# A minibinder for a TadE-like protein from Actinoplanes

An arginine stands out at the edge of an otherwise oily site on the target, a TadE-like domain-containing protein from Actinoplanes. Most of the site is a helical surface of leucine, isoleucine and methionine.

Target sequence, possibly one domain of the protein: MPVLLLIMFGIIDMGRMLQQFIQLTEAAREGARLGALNGSVTDVKTKISGIVGTSVTLTYTTATVCTAGSGIGTDSKIVVQRSYDPITPLIALVQVVGGQNMATITLSATGVMSCVG

Starting binder, 92 residues in three helices: RKILKKLLKIAIKRYKKSKKKAEKSDNKEVKKMAKQFDKNFKKMEKLAKKLIKLEAKKKNKKKIEEVEEAAIALLVEFIAAPIAFMKAQLNQ

Predicted complex (target, then binder):
């Protein structure tokens, strides 16, 4: 009985993690598309936040947009990160057993789109 | 007991929906991540179904414990593989 419960918890959390990664990747791609059309960095961040949810804390390691001076071969590139917040304690326990650290799980996604020149 | 089986089936169905979406993506990184999530899922699903059958019989306690140990090991790997892949990507 308890092992089936643990399996259910693992599937729930891992399914949520995958879903959040897909969403973040789609958001990064849409942000890069806007940046490729000379959208501002602020517009890109607003777009991505709207897709993933305004309550989600986002960290941008790269937020490069195209400008009127950008030529062919230049890219808009967005690298955005968020944390995954587990519903169950299973992930934390697996991390402790496998590596002893309590490190947060960071989802990172990259969107790249060529400038339109 | 019966509620847990239903909830497990719902969890499996939702996970498979997300995995299928990721596999059909035109994004190479999404496909790579989906493969990490799927490494041990089928084996774990098979053992969960086996546990359900064995517990319904309530006969072979030693066999149930053997399947439980195997399922726990697969569950650990199911969780650990995608997390390790994500950590490796962050260090690049």
């Amino acid at each position: 009985m308890p092992v089936l419960l643990l399996i259910m918890f693992g599937i729930i959390d891992m399914g949520r993690m995958l879903q959040q990664f897909i969403q973040l990747t789609e958001a990064a791609r849409e942000g890069a598309r806007l940046g490729a059309l000379n959208g501002s960095v602020t517009d890109v961040k607003t777009k991505i936040s709207g897709i993933v949810g305004t309550s989600v804390t986002l960290t941008y390691t790269t937020a490069t947009v195209c400008t009127a001076g950008s030529g062919i071969g230049t890219d808009s590139k967005i690298v955005v990160q968020r944390s995954y917040d587990p519903i169950t304690p299973l992930i934390a326990l697996v991390q402790v057993v496998g590596g002893q650290n309590m490190a947060t799980i960071t989802l990172s996604a990259t969107g790249v789109m060529s400038c339109v020149g | 007991r019966k509620i847990l089986k239903k909830l497990l089936k719902i969890a499996i169905k939702r996970y498979k929906k997300s995995k299928k979406k990721a596999e059909k993506s035109d994004n190479k990184e999404v496909k790579k991540m989906a493969k990490q999530f799927d490494k041990n899922f089928k084996k774990m699903e098979k053992l969960a179904k086996k546990l359900i059958k064995l517990e319904a019989k309530k006969k072979n306690k030693k066999k149930i414990e053997e399947v439980e140990e195997a399922a726990i090991a697969l569950l650990v790997e199911f969780i650990a593989a995608p997390i390790a892949f994500m950590k490796a990507q962050l260090n690049q």

Every structure and outcome here is computed, and none is measured. Each mutant is made from and compared with the template, the best design so far. Edit positions refer to the binder.

## L to V at position 75

Changing L to V at position 75 is predicted to be harmful. From the third helix, leucine reaches target L6 and I7, while the shorter valine keeps only L6. Binder Y15 also loses target I11, so thinner packing may be the cost in this template.

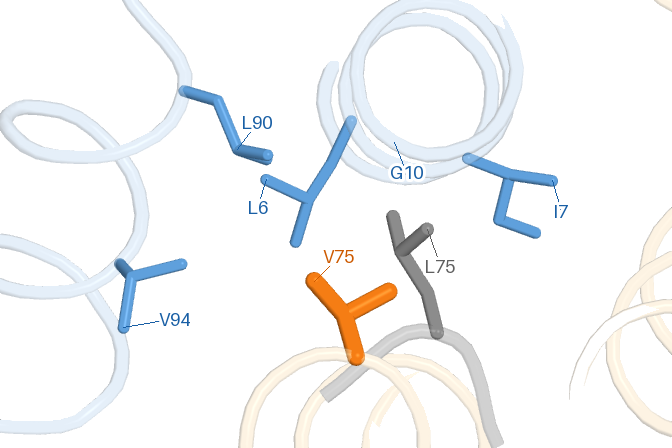
L to V at position 75 near target L6, I7 and L90, with the old side chain gray, the new one orange and target residues blue. Throughout, dashed lines are the polar contacts of just the one model drawn; a bond that most other predictions lack is treated as absent in the text.

## S to Y at position 18, A to V at 34, I to A at 72

Together, S to Y at position 18, A to V at 34 and I to A at 72 are predicted to be harmful. The tyrosine keeps target L18 and adds Q19, the valine still only grazes L18, and the alanine loses target V3. No single edit can be blamed.

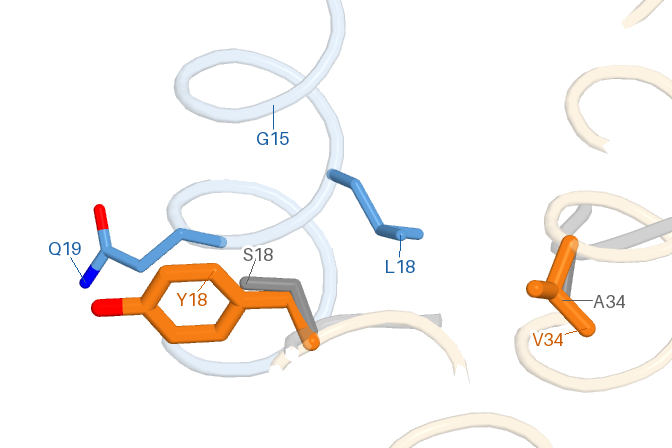
S to Y at position 18 and A to V at 34, near target G15, L18 and Q19.

## N to S at position 27

The edit N to S at position 27 is predicted to be helpful, and becomes part of the template. In this loop, asparagine only brushes target T25. Serine settles against target R29, although binder D26 loses its salt bridge to that arginine. The smaller side chain may let the loop fit more closely.

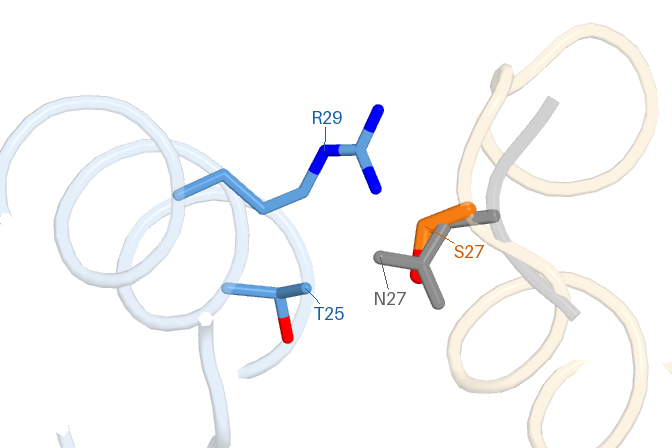
N to S at position 27, beside target T25 and R29.

## L to V at position 90

Substituting L to V at position 90 is predicted to be harmful. Near the end of the third helix, leucine rests on T106 in a target strand. Valine merely skims target Q81 and S108, and probably lacks the reach for this spot.

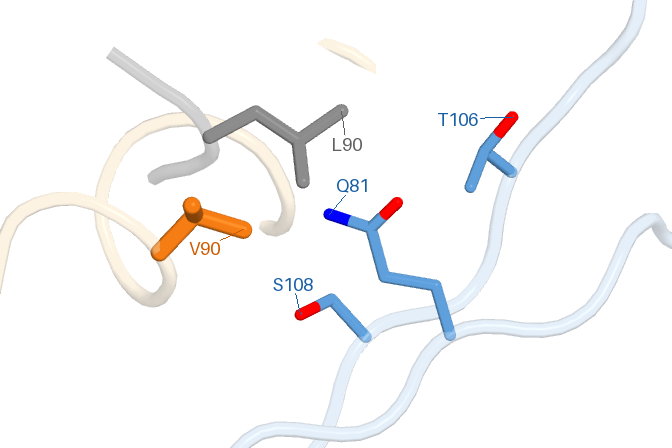
L to V at position 90, near target Q81, T106 and S108.

## K to R at position 32

Although it preserves charge, K to R at position 32 is predicted to be harmful. Neither side chain makes lasting contact from the second helix. Elsewhere, binder V30 gains target F21 and I22 while binder Y15 and M44 lose I11, but the contacts offer no direct cause.

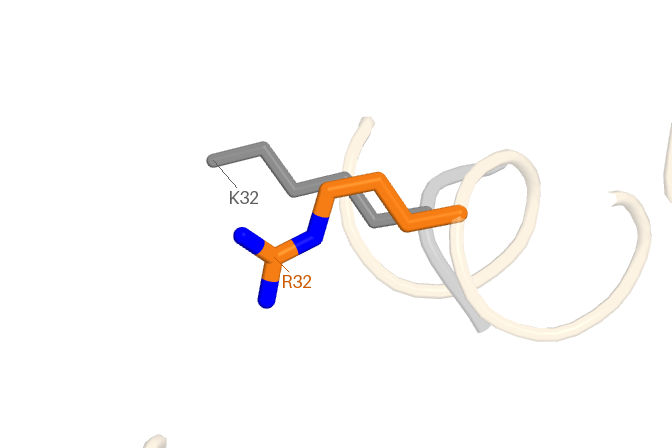
K to R at position 32, with no target residue close enough to draw.

## S to G at position 18

For S to G at position 18, the predicted effect is harmful. Serine lies against target L18, which glycine hardly reaches, and binder Y15 loses target G15. In this template, the first helix may benefit from that small side chain.

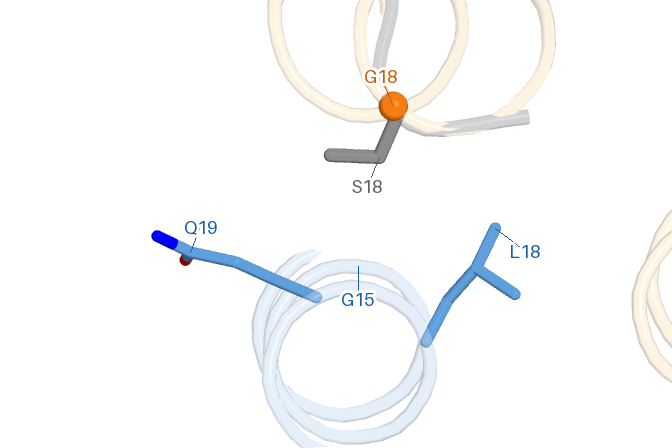
S to G at position 18, near target G15, L18 and Q19.

## E to L at position 55, I to L at 72, L to V at 75

Combining E to L at position 55, I to L at 72 and L to V at 75 is predicted to be very harmful. The glutamate's hydrogen bond to the backbone of target M1 disappears, as a leucine side chain cannot make one. Position 72 loosens on target V3 and position 75 loses L6. Their separate shares are unknown.

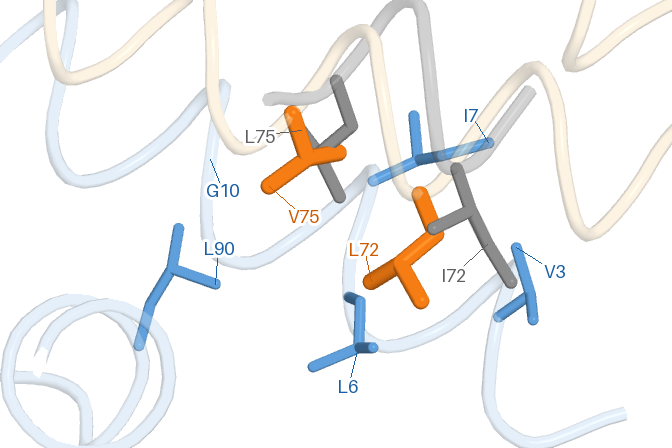
I to L at position 72 and L to V at 75, near target V3, L6 and I7.

## A to G at position 71, L to V at 75, I to Q at 83

The mutant with A to G at position 71, L to V at 75 and I to Q at 83 is predicted to be harmful. These third-helix positions give up, respectively, a faint touch on target V3, packing on target L90 and packing on target M17. Each edit removes nonpolar surface, so any could contribute.

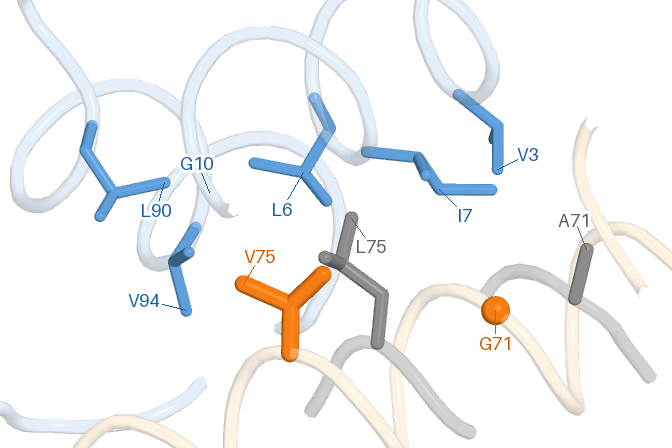
A to G at position 71 and L to V at 75, near target V3, I7 and L90.

## A to I at position 22

Enlarging A to I at position 22 is predicted to be very harmful. Isoleucine keeps alanine's contact with target I22 and adds L18, but binder Y15 loses target I11 and G15, and binder S27 loses R29. The extra bulk may push the first helix out of place.

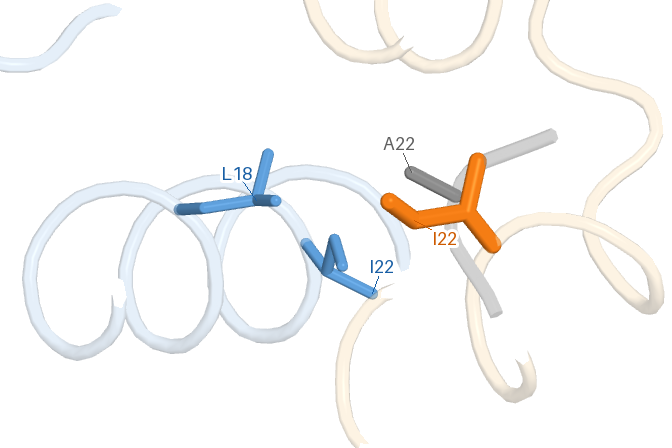
A to I at position 22, beside target L18 and I22.

## Y to F at position 15, M to L at 44, V to T at 67

As a set, Y to F at position 15, M to L at 44 and V to T at 67 are predicted to be helpful, and all three enter the template. Phenylalanine covers target I11, M14 and G15 as tyrosine did, leucine keeps target I7 and I11, and position 67 stays clear of the target. Shedding a hydroxyl may suit this oily patch, but no edit is tested alone. Binder S27 also loosens on target R29.

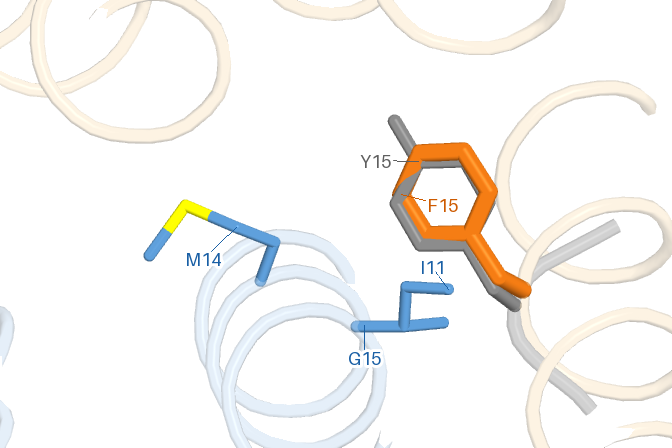
Y to F at position 15, beside target I11, M14 and G15.

## K to L at position 21, F to L at 41, A to G at 80

Making K to L at position 21, F to L at 41 and A to G at 80 is predicted to be very harmful. Position 21 slackens on target I22, and position 80 trades one glancing contact for another. The leucine at 41 keeps target I11 and adds M14, while binder F15 loses I11 and G15. This mutant cannot separate the causes.

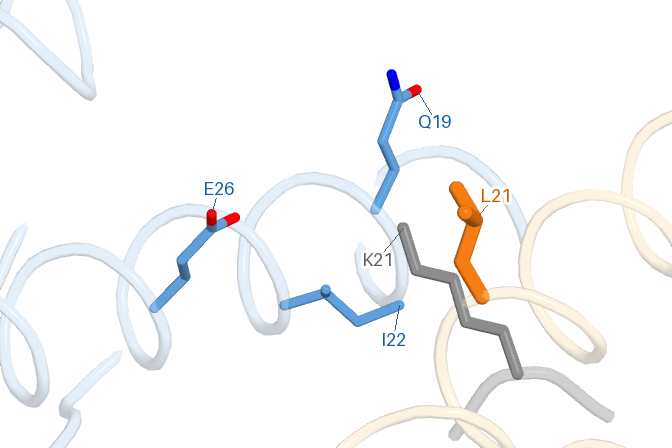
K to L at position 21, near target Q19, I22 and E26.

## L to V at position 75

On the current template, L to V at position 75 is predicted to be harmless, with no gain to carry forward. Valine loses target L6 but holds I7 and L90. The starting design lost I7 with the same edit, so its cost seems to depend on the surroundings.

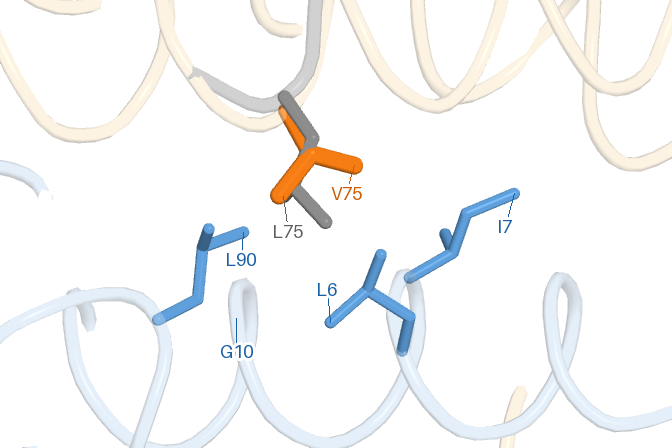
L to V at position 75, near target L6, I7 and L90.

## K to Y at position 21, S to Y at 27, L to K at 51

Jointly, K to Y at position 21, S to Y at 27 and L to K at 51 are predicted to be very harmful. The mutant has no reliable modelled placement, so its contacts cannot be read. A charge where leucine met target V3 and L4 could be responsible, as could either bulky tyrosine.

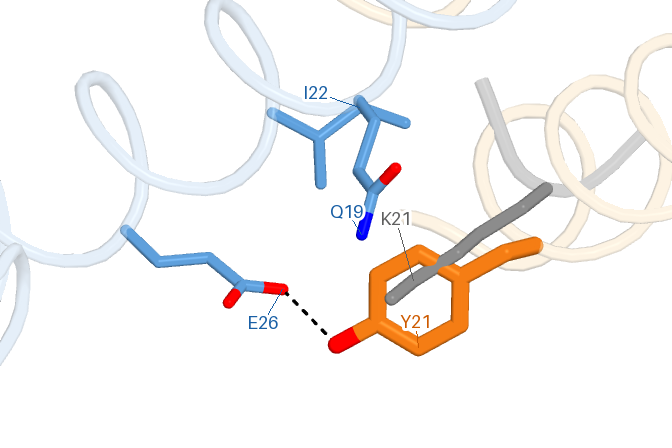
K to Y at position 21, near target Q19, I22 and E26.

## F to L at position 41

By itself, F to L at position 41 is predicted to be very harmful, enough to account for the earlier triple mutant containing it. Leucine again keeps target I11 and adds M14, while binder F15 shifts from I11 and G15 toward L18. The second helix's aromatic ring may brace the neighbouring packing.

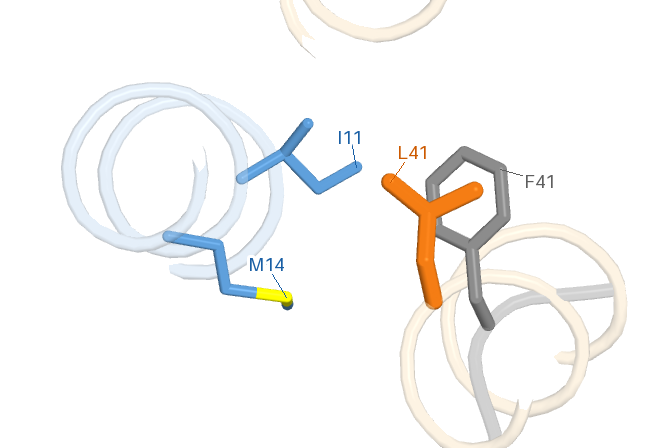
F to L at position 41, beside target I11 and M14.

## I to A at position 12

Trimming I to A at position 12 is predicted to be very harmful. Both side chains only skim target I11, yet binder L4, L8 and F15 lose target L5, M8 and I11 respectively. The isoleucine may help position the first helix.

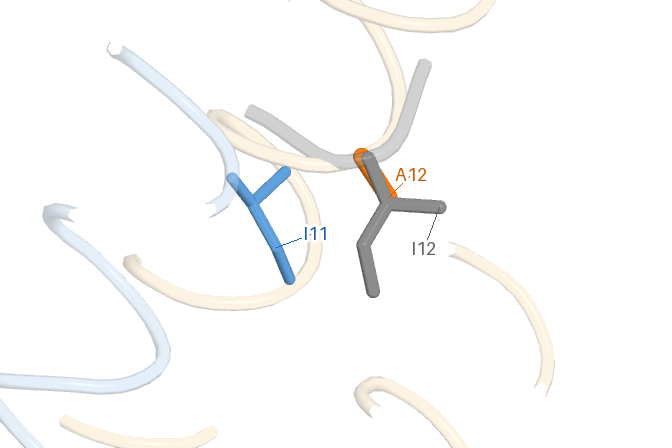
I to A at position 12, near target I11.

## L to Y at position 51

The edit L to Y at position 51 is predicted to be harmless, and the template stays unchanged. Tyrosine retains target L4 but not V3, which binder I72 also loses. This end of the interface apparently has room for a ring.

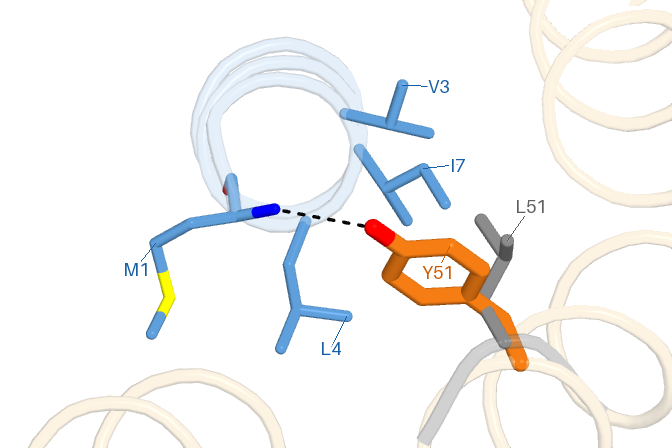
L to Y at position 51, near target V3, L4 and I7.

## R to Q at position 1

At the binder's tip, R to Q at position 1 is predicted to be helpful, and is kept. Arginine lies against target M1, whereas glutamine scarcely meets it. The contacts do not explain the gain, though removing a charge beside nonpolar surface might contribute.

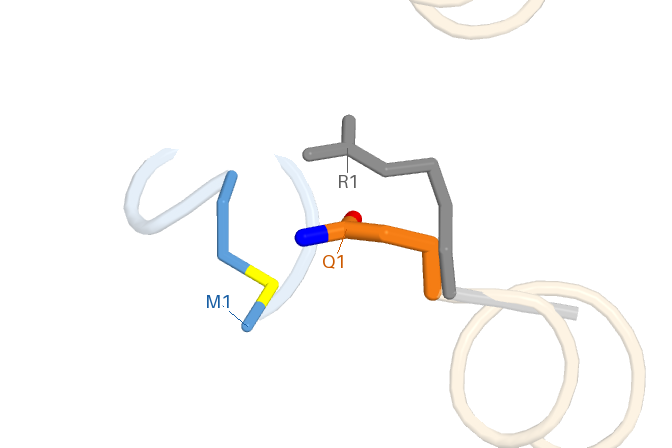
R to Q at position 1, near target M1.

## S to G at position 18

This time, S to G at position 18 is predicted to be harmless, and is not adopted. Serine now only brushes target G15, L18, Q19 and I22, and glycine still brushes L18 and I22. There seems to be less to lose than before.

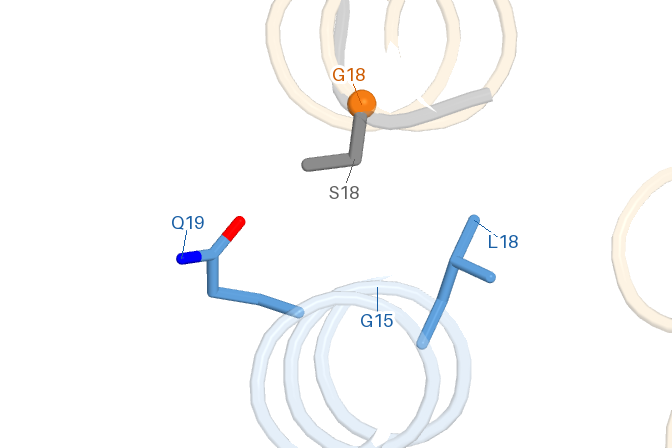
S to G at position 18, near target G15, L18 and Q19.

## I to L at position 72

Exchanging I to L at position 72 is predicted to be harmless, leaving the template as it is. Both isomers rest on target V3, which suggests that nonpolar bulk matters more here than branching.

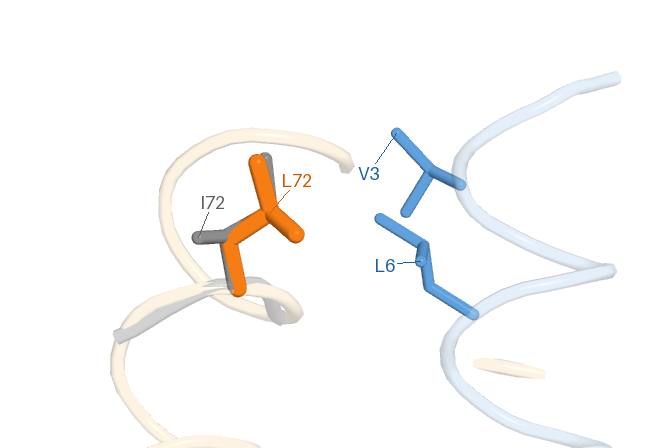
I to L at position 72, near target V3 and L6.

## What this target wants from a binder

The best design carries R to Q at position 1, Y to F at 15, N to S at 27, M to L at 44 and V to T at 67. It is predicted to be far better than the start, with a confidently modelled interface.

Final binder: QKILKKLLKIAIKRFKKSKKKAEKSDSKEVKKMAKQFDKNFKKLEKLAKKLIKLEAKKKNKKKIEETEEAAIALLVEFIAAPIAFMKAQLNQ

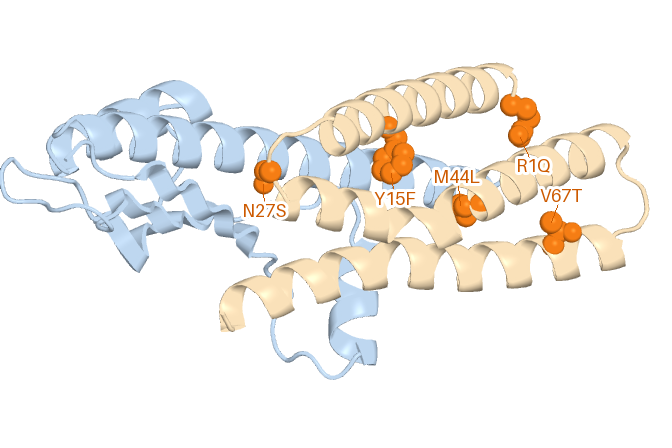
The final complex, with the target pale blue, the binder pale orange and the side chains that differ from the start as orange spheres.

The predictions favor a broad nonpolar face. At its centre, binder F15, F41, L44 and F78 gather around target I11, and F15, F37, F78 and I79 cover M14. Binder L4, L7 and L8 meet target M8, while position 75 reaches I7. At the edges, the models favor leucine at binder position 90, serine at 27 and glutamine at 1. Binder E55 and K87 supply hydrogen bonds to target M1 and Q100, though neither is tested alone.

Positions 51 and 72 tolerate the tyrosine and leucine tried there, while 18 and 75 accept smaller residues only in some templates. The predictions argue most strongly against replacing the ring at 41 with leucine, shrinking I12, or crowding the small alanine's place at 22, even when an edit adds a contact.